# Side-Chain Swaps in an Antibody Against Enamine/Imine Deaminase

Target, enamine/imine deaminase from bacteria: MLRALNPASVPASPFYAQGIEVTEPQRLVFVSGQVGVDSQGRTAEGIAAQAAQAVANLGAVLAEAGLGPESITKITIYLTDPANVEPFMAAAGPTLPPDPPATTLLIVQGLAAPDLLVEIEAIAVG

Starting antibody, with each chain numbered sequentially from its first residue: VH: QVQLVQSGSEVKKPGASVTVSCKASGYSSDNYLIHWVRQAPGQGLEWIGWIFMGDGSKNYGQKFEDRVSMTRETSISTAYMELRSLRSDDTAVYYCLTVPYEEGIETDYWGQGTLVTVSS VL: DIQMTQSPSTLSASVGDRVTITCRASQTVTWLVAWYQQKPGKAPNILIYKAKNLANGVPARFSGGGSGTEFTLTISGLQPDDFATYYCQQGFQIPITFGQGTKVEIK

This is the structural model for those sequences.
Amino acid sequence: MLRALNPASVPASPFYAQGIEVTEPQRLVFVSGQVGVDSQGRTAEGIAAQAAQAVANLGAVLAEAGLGPESITKITIYLTDPANVEPFMAAAGPTLPPDPPATTLLIVQGLAAPDLLVEIEAIAVG
Amino acid sequence: QVQLVQSGSEVKKPGASVTVSCKASGYSSDNYLIHWVRQAPGQGLEWIGWIFMGDGSKNYGQKFEDRVSMTRETSISTAYMELRSLRSDDTAVYYCLTVPYEEGIETDYWGQGTLVTVSS
Amino acid sequence: DIQMTQSPSTLSASVGDRVTITCRASQTVTWLVAWYQQKPGKAPNILIYKAKNLANGVPARFSGGGSGTEFTLTISGLQPDDFATYYCQQGFQIPITFGQGTKVEIK
């Protein structure tokens, strides 16, 4: 069972829950950071295309476990440039669940390769 | 309010190319996607791809990947979709659309449609 | 590709009726379903996004339901303006796909 934790004493956000409580899960699924690289090893050009590819890759990993994005409890988003926050949200935001997971977004100095602009990791439960 | 205005109808022969334009107004930045969708006469809707106006990055449906090119001109807020090697089954109304991502905006916006007729 | 199958293809109804249109996905699409209304010669208009949320300006007589693979659009108290064709659409996986449409006709 998943329950969003949004205490009134903490500012509310439509884009993420302040916490997600998990009770009696049957499975825990840890998804490695997904990047904007397709099955042929090609890095998509630009933040919007990389975000779309990373989200698609995340969905594919979850589908391997028979899970959809509704099973996600926690997402961590790594961007390499603060100027990419707004473009990332514009490209990925329309796909957010109506009940959003707990979310952390960080600006990091870099990812595993210099052309990578975004990485998304997740924890899901079944 | 966002509004999308498309270029006018086109008649083409098989093997030719067509470019449809979509001018957006009402956005305060270039941080938005334009999707392209078509509808053959008497039939349903088919997604072609999208372009991000901010940097020109794009994603095409695999069916169209070899024949479509999407570009944009940010100074006039206009997206373009070129479809090459036209066939008679490409006859359709072509729409552009956008889905704003802002708090309090819970809708999408469609262009008026552009009829492309491919006949020999 | 994810197929979206609507039923019925055509529905005859009278003003005031409650009508329900069903859309089935070939695999889970979670909540990423939208419903559209289209009138002849016009672009589609969104009614419902994320399976059950009413889009801006859409009358409360429209409602969406379902998740996973089975979705519904319900019109409670059909009005003359509601005679149109309705499409479901999944946004979960590229290519984005639409149902084949349901034409709602006056009885």

Every structure and every binding outcome described here was computed, and none was measured in a laboratory.

## 1. Heavy lysine 58 to leucine, with light tryptophan 31 to arginine

This design paired two swaps, heavy lysine 58 to leucine and light tryptophan 31 to arginine, and predicted binding was far weaker than for the start, which stayed the current lead. Heavy Lys58, in the second CDR loop, had made no lasting contact with the target. Light Trp31, in the first CDR loop, had lain against the target's Pro69, Glu70, Leu96, Pro97 and Pro98, and its side chain had hydrogen-bonded to the backbone of Leu96. The variant's placement was too uncertain to read new contacts. Losing a broad aromatic surface beside several prolines probably hurt, but the two swaps were not separated.

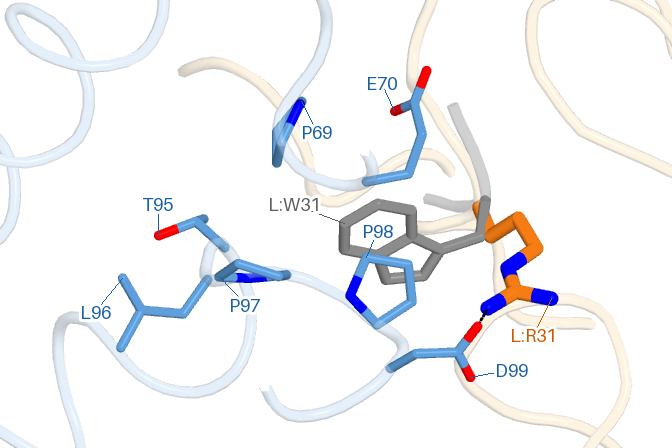
Light tryptophan 31 to arginine, with the old side chain in gray, the new one in orange and target residues, including Pro69, Glu70, Leu96, Pro97 and Pro98, in blue. The close-ups each come from a single predicted structure, whose polar contacts are dashed; only those that persist from model to model count as bonds in the text.

## 2. Heavy tyrosine 101 to phenylalanine, with light tryptophan 31 to tyrosine

Here heavy tyrosine 101 became phenylalanine and light tryptophan 31 became tyrosine. Predicted affinity was higher than the start's, so this design became the current lead. Heavy Phe101, in the third CDR loop, kept the old contacts with the target's Phe15, Gly93 and Pro94 and added Met89. Light Tyr31 touched the same five target residues as tryptophan had, while its side-chain hydrogen bond moved from the backbone of Leu96 to that of Thr95. Both positions stayed aromatic, which likely preserved the packing. How much each swap contributed cannot be told from this pair.

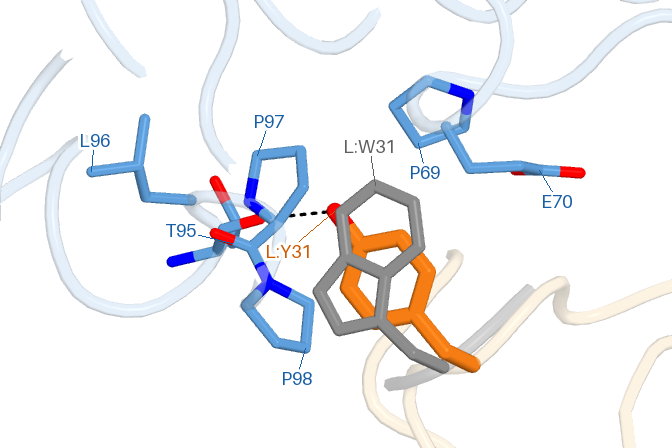
Light tryptophan 31 to tyrosine, beside the target's Pro69, Glu70, Thr95, Leu96, Pro97 and Pro98.

## 3. Heavy leucine 33 to lysine, with heavy serine 57 to arginine

Two heavy-chain swaps, leucine 33 to lysine and serine 57 to arginine, brought a large predicted loss, and the current lead was kept. Leu33, in the first CDR loop, had lightly brushed the target's Ala48, Ala90 and Ala91. Ser57, in the second, had sat close to Glu45, Gly46, Ala48 and Ala49 without much contact. The model could not place the new side chains reliably. Two long, charged groups may suit this alanine-rich surface poorly, though either one could have been responsible.

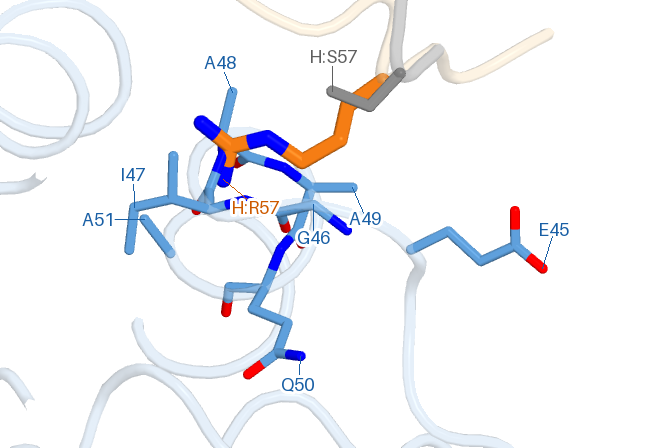
Heavy serine 57 to arginine, laid onto the earlier design's pose, near the target's Glu45, Gly46, Ala48 and Ala49.

## 4. Heavy serine 57 to tyrosine

With heavy serine 57 to tyrosine as the only swap, predicted binding was again far weaker, and the current lead stood. The small serine had rested lightly near the target's Glu45, Gly46, Ala48 and Ala49. Tyrosine left no trustworthy pose from which to read its contacts. Since tyrosine is uncharged, size is the likelier problem: the space beside these small target residues may not admit a bulky side chain.

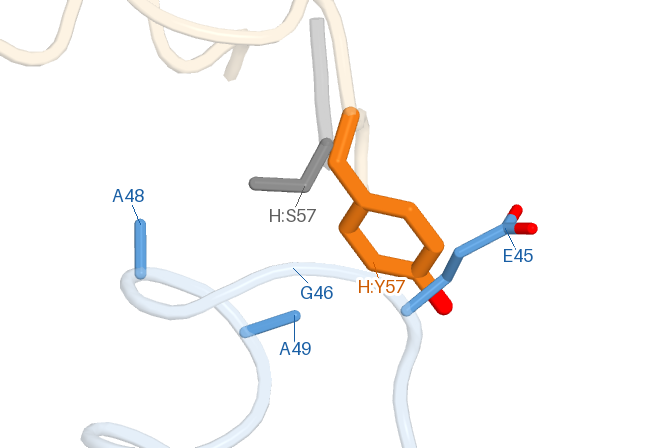
Heavy serine 57 to tyrosine, near the target's Glu45, Gly46, Ala48 and Ala49.

## 5. Light isoleucine 96 to tryptophan

Swapping light isoleucine 96 to tryptophan gave a predicted gain, and this design became the current lead. The residue lies in the light chain's third CDR loop, and neither the old nor the new side chain held a lasting contact with the target. The changes appeared elsewhere. Heavy Val99 now packed against the target's Pro94, heavy Phe101 reached Leu96, and the side chain of light Lys50 hydrogen-bonded to the backbone of Pro94. In exchange, heavy Asp55 lost its hydrogen bond to the backbone of Ile47. The bulkier tryptophan may have helped indirectly, by shifting its neighbors within the antibody.

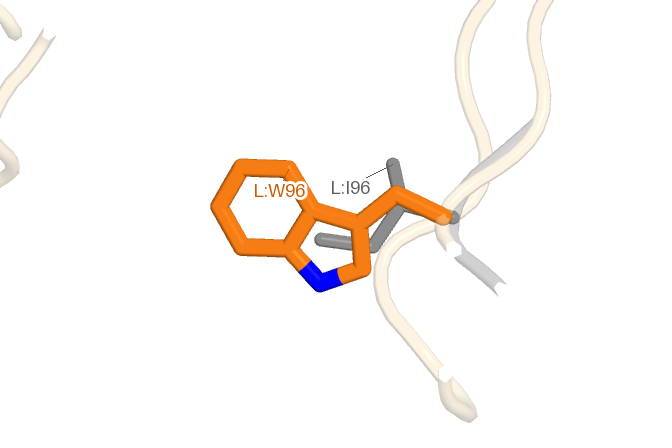
Light isoleucine 96 to tryptophan, with no target residue close enough to be drawn.

## 6. Heavy aspartate 55 to lysine

Heavy aspartate 55 to lysine cost a great deal: predicted affinity was far lower, and the current lead did not change. Asp55, in the second CDR loop, had only light contact with the target's Gly46 and Ile47 at this stage. Lysine could not be positioned with confidence. It is longer than aspartate and reverses the charge, and either feature might have disturbed this close-fitting region. The slight contacts lost do not by themselves explain so large a drop.

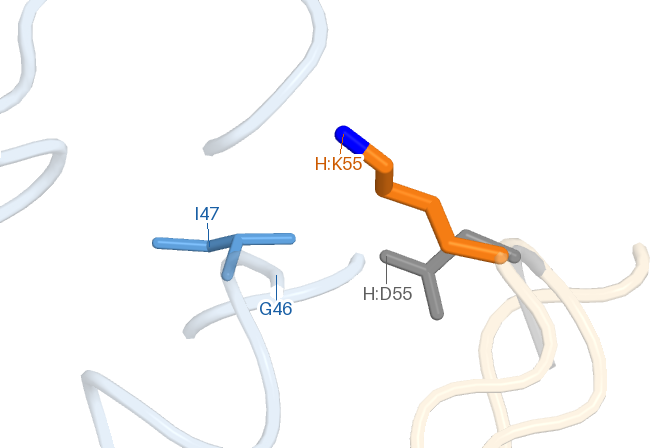
Heavy aspartate 55 to lysine, laid onto the earlier design's pose, near the target's Gly46 and Ile47.

## 7. Heavy phenylalanine 101 to serine

Predicted binding was far weaker once heavy phenylalanine 101 was swapped to serine, so the current lead remained. The phenylalanine had packed against the target's Phe15, Met89, Gly93, Pro94 and Leu96. Serine only grazed Phe15, Met89 and Ala90. On the light chain, Tyr31 lost its packing on Pro69, and Lys50 lost its hydrogen bond to the backbone of Pro94. The likely reason is simple: a small polar side chain cannot replace the hydrophobic surface of an aromatic ring.

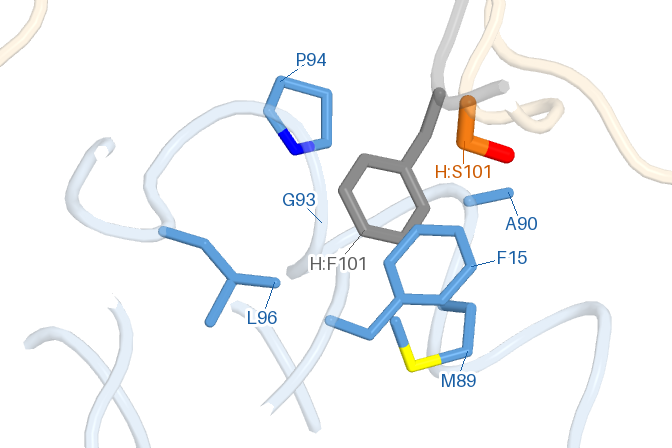
Heavy phenylalanine 101 to serine, near the target's Phe15, Met89, Gly93, Pro94 and Leu96.

## 8. Heavy phenylalanine 52 to aspartate

Heavy phenylalanine 52 to aspartate produced a large predicted loss, and the current lead was retained. Phe52, in the second CDR loop, had packed against the target's Ala48 and Pro87. The variant's pose was too unsure to show what aspartate touched. A negative charge is a poor substitute for an aromatic ring against two nonpolar residues, which probably accounts for much of the loss.

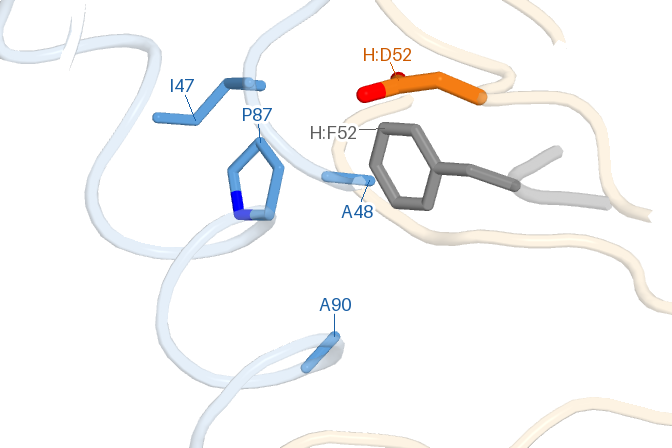
Heavy phenylalanine 52 to aspartate, near the target's Ile47, Ala48, Pro87 and Ala90.

## 9. Light tyrosine 31 to tryptophan

This design returned light residue 31 from tyrosine to tryptophan, the starting residue, now in the changed surroundings of the current lead. Predicted affinity was lower, and the lead held. Tryptophan covered the target's Pro69, Glu70, Pro97 and Pro98 as tyrosine had, added Leu96, and moved its side-chain hydrogen bond from the backbone of Thr95 to that of Leu96. Light Phe92 also gained packing on Pro69. Light Lys50, however, lost both its hydrogen bond to the backbone of Pro94 and its packing on Pro98. The larger ring may have disturbed that neighbor, so more contact at position 31 did not mean a better interface.

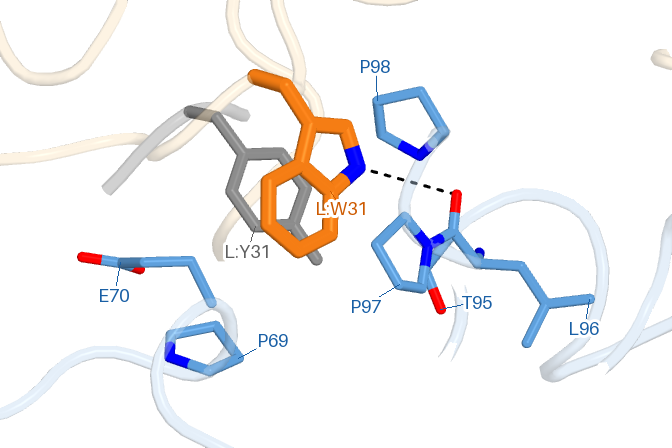
Light tyrosine 31 to tryptophan, beside the target's Pro69, Glu70, Thr95, Leu96, Pro97 and Pro98.

## 10. Light tyrosine 31 to arginine, with light asparagine 53 to glutamate

Light tyrosine 31 to arginine and light asparagine 53 to glutamate were made together, and predicted binding was far weaker, leaving the current lead in place. Arg31 formed a salt bridge with the target's Asp99 but kept packing only on Pro98. Asn53, in the second CDR loop, had barely met Pro98, and Glu53 had no stable contact. Light Thr30 and Phe92 picked up packing on Glu70 and Pro69, while heavy Val99, heavy Phe101 and light Lys50 lost contacts with Pro94 and Leu96. One new charge pair probably did not repay the lost aromatic packing, though the share due to Glu53 is unknown.

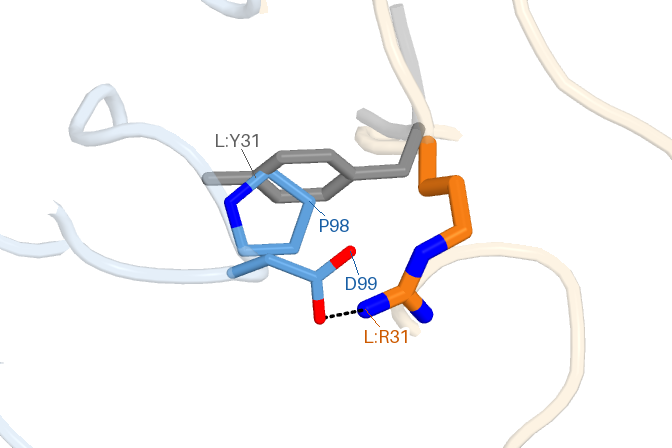
Light tyrosine 31 to arginine, with the old binder laid onto the new pose, near the target's Pro98 and Asp99.

## 11. Heavy glycine 56 to valine

Heavy glycine 56 to valine brought a large predicted gain, and the design became the current lead. Glycine, in the second CDR loop, had made no steady contact. Valine packed against the target's Glu45. Nearby, heavy Asp55 now packed on Gly46, and heavy Leu33 on Ala90 and Ala91. Valine supplies a compact nonpolar side chain where glycine has none, which may have filled space at the edge of the interface and steadied the loop.

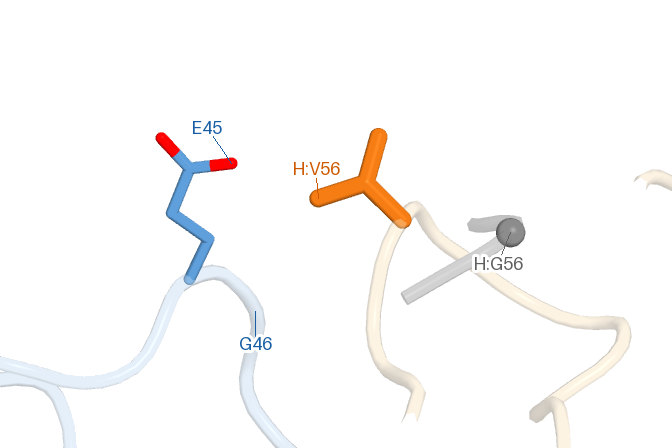
Heavy glycine 56 to valine, near the target's Glu45 and Gly46.

## 12. Heavy phenylalanine 52 to methionine

With heavy phenylalanine 52 to methionine, predicted binding was weaker, and the current lead was unchanged. Both side chains packed against the target's Ala48 and Pro87, so the listed contacts do not explain the loss. Methionine is hydrophobic but flexible and not aromatic, and a rigid ring may simply suit this spot better.

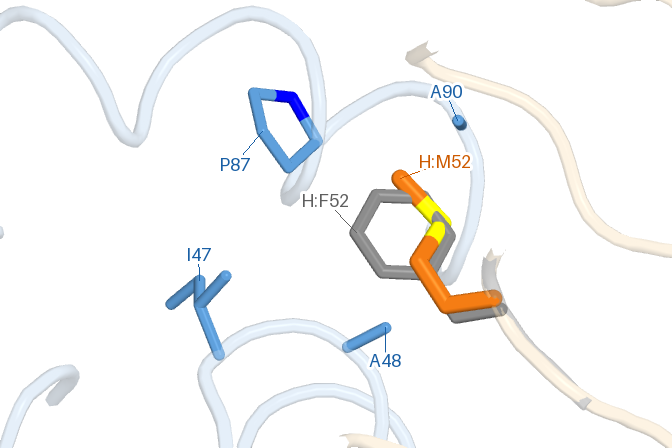
Heavy phenylalanine 52 to methionine, near the target's Ile47, Ala48, Pro87 and Ala90.

## 13. Light threonine 30 to tyrosine, with light glycine 91 to serine

Light threonine 30 to tyrosine and light glycine 91 to serine together left predicted affinity about the same, and the current lead was kept. Thr30, in the first CDR loop, had packed on the target's Pro69. Tyr30 added Leu67 and Gly68, and its side chain hydrogen-bonded to the backbone of Leu67. Residue 91, in the third loop, had no steady contact before or after. Heavy Leu33 lost its packing on Ala91, and light Lys50 its hydrogen bond to the backbone of Pro94; these losses may have offset the gains.

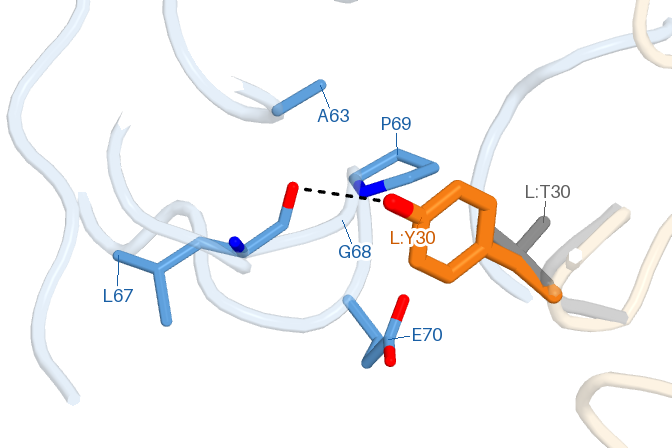
Light threonine 30 to tyrosine, from the paired design, near the target's Leu67, Gly68 and Pro69.

## 14. Light threonine 30 to tyrosine

Made alone, light threonine 30 to tyrosine also showed no real change in predicted binding, and the current lead stayed. Tyr30 again packed on the target's Leu67, Gly68 and Pro69 and hydrogen-bonded through its side chain to the backbone of Leu67. Heavy Leu33 again lost Ala91. The extra contacts at the rim seemingly brought little net benefit.

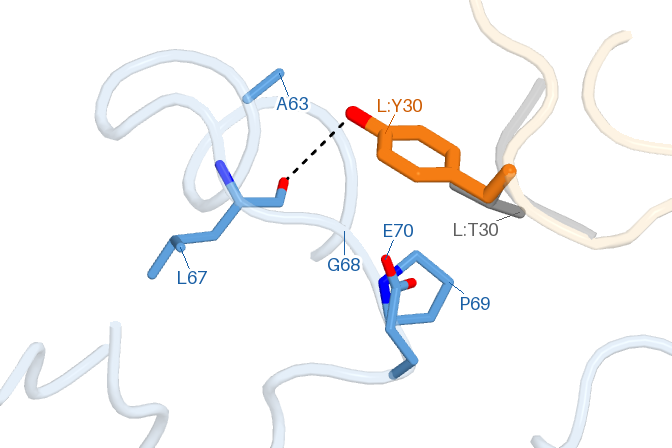
Light threonine 30 to tyrosine, made alone, near the target's Leu67, Gly68 and Pro69.

## The best design

The best design was the one reached with heavy valine 56. It also carried heavy phenylalanine 101, light tyrosine 31 and light tryptophan 96, and its predicted affinity was far higher than the start's.

Best design: VH: QVQLVQSGSEVKKPGASVTVSCKASGYSSDNYLIHWVRQAPGQGLEWIGWIFMGDVSKNYGQKFEDRVSMTRETSISTAYMELRSLRSDDTAVYYCLTVPFEEGIETDYWGQGTLVTVSS VL: DIQMTQSPSTLSASVGDRVTITCRASQTVTYLVAWYQQKPGKAPNILIYKAKNLANGVPARFSGGGSGTEFTLTISGLQPDDFATYYCQQGFQIPWTFGQGTKVEIK

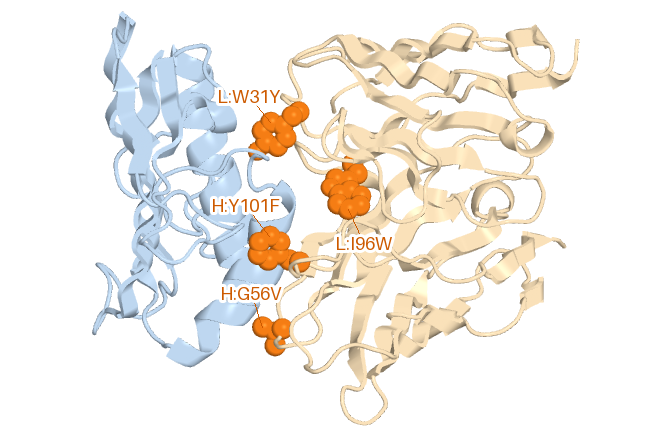
The whole complex, with the target in pale blue, the binder in pale orange and the side chains that differ from the start shown as orange spheres.

## What this target wants from a binder

The predictions favor a mostly nonpolar interface with aromatic side chains at a few key places. Heavy position 101 needs a large aromatic residue against the target's Phe15, Met89, Gly93, Pro94 and Leu96; serine was far too little. Heavy 52 favors phenylalanine over methionine, and aspartate is best avoided. At light 31, tyrosine was preferred to tryptophan in the improved background. Arginine there fared badly twice, though always beside another swap.

Near the target's Glu45 to Ala49, fit matters most. Heavy 57 should stay small, as serine is, heavy 55 should remain aspartate rather than lysine, and heavy 56 gains from a compact nonpolar valine. Leucine suits heavy 33, but lysine there was tried only together with arginine 57, so its own effect is uncertain.

Light 96 shows that a residue without lasting target contact can still matter, since tryptophan there was predicted to help. Light 30 tolerates either threonine or tyrosine. Above all, the predictions advise against judging a swap by its new contacts alone: added packing or a salt bridge counts for little if neighboring residues lose their hold.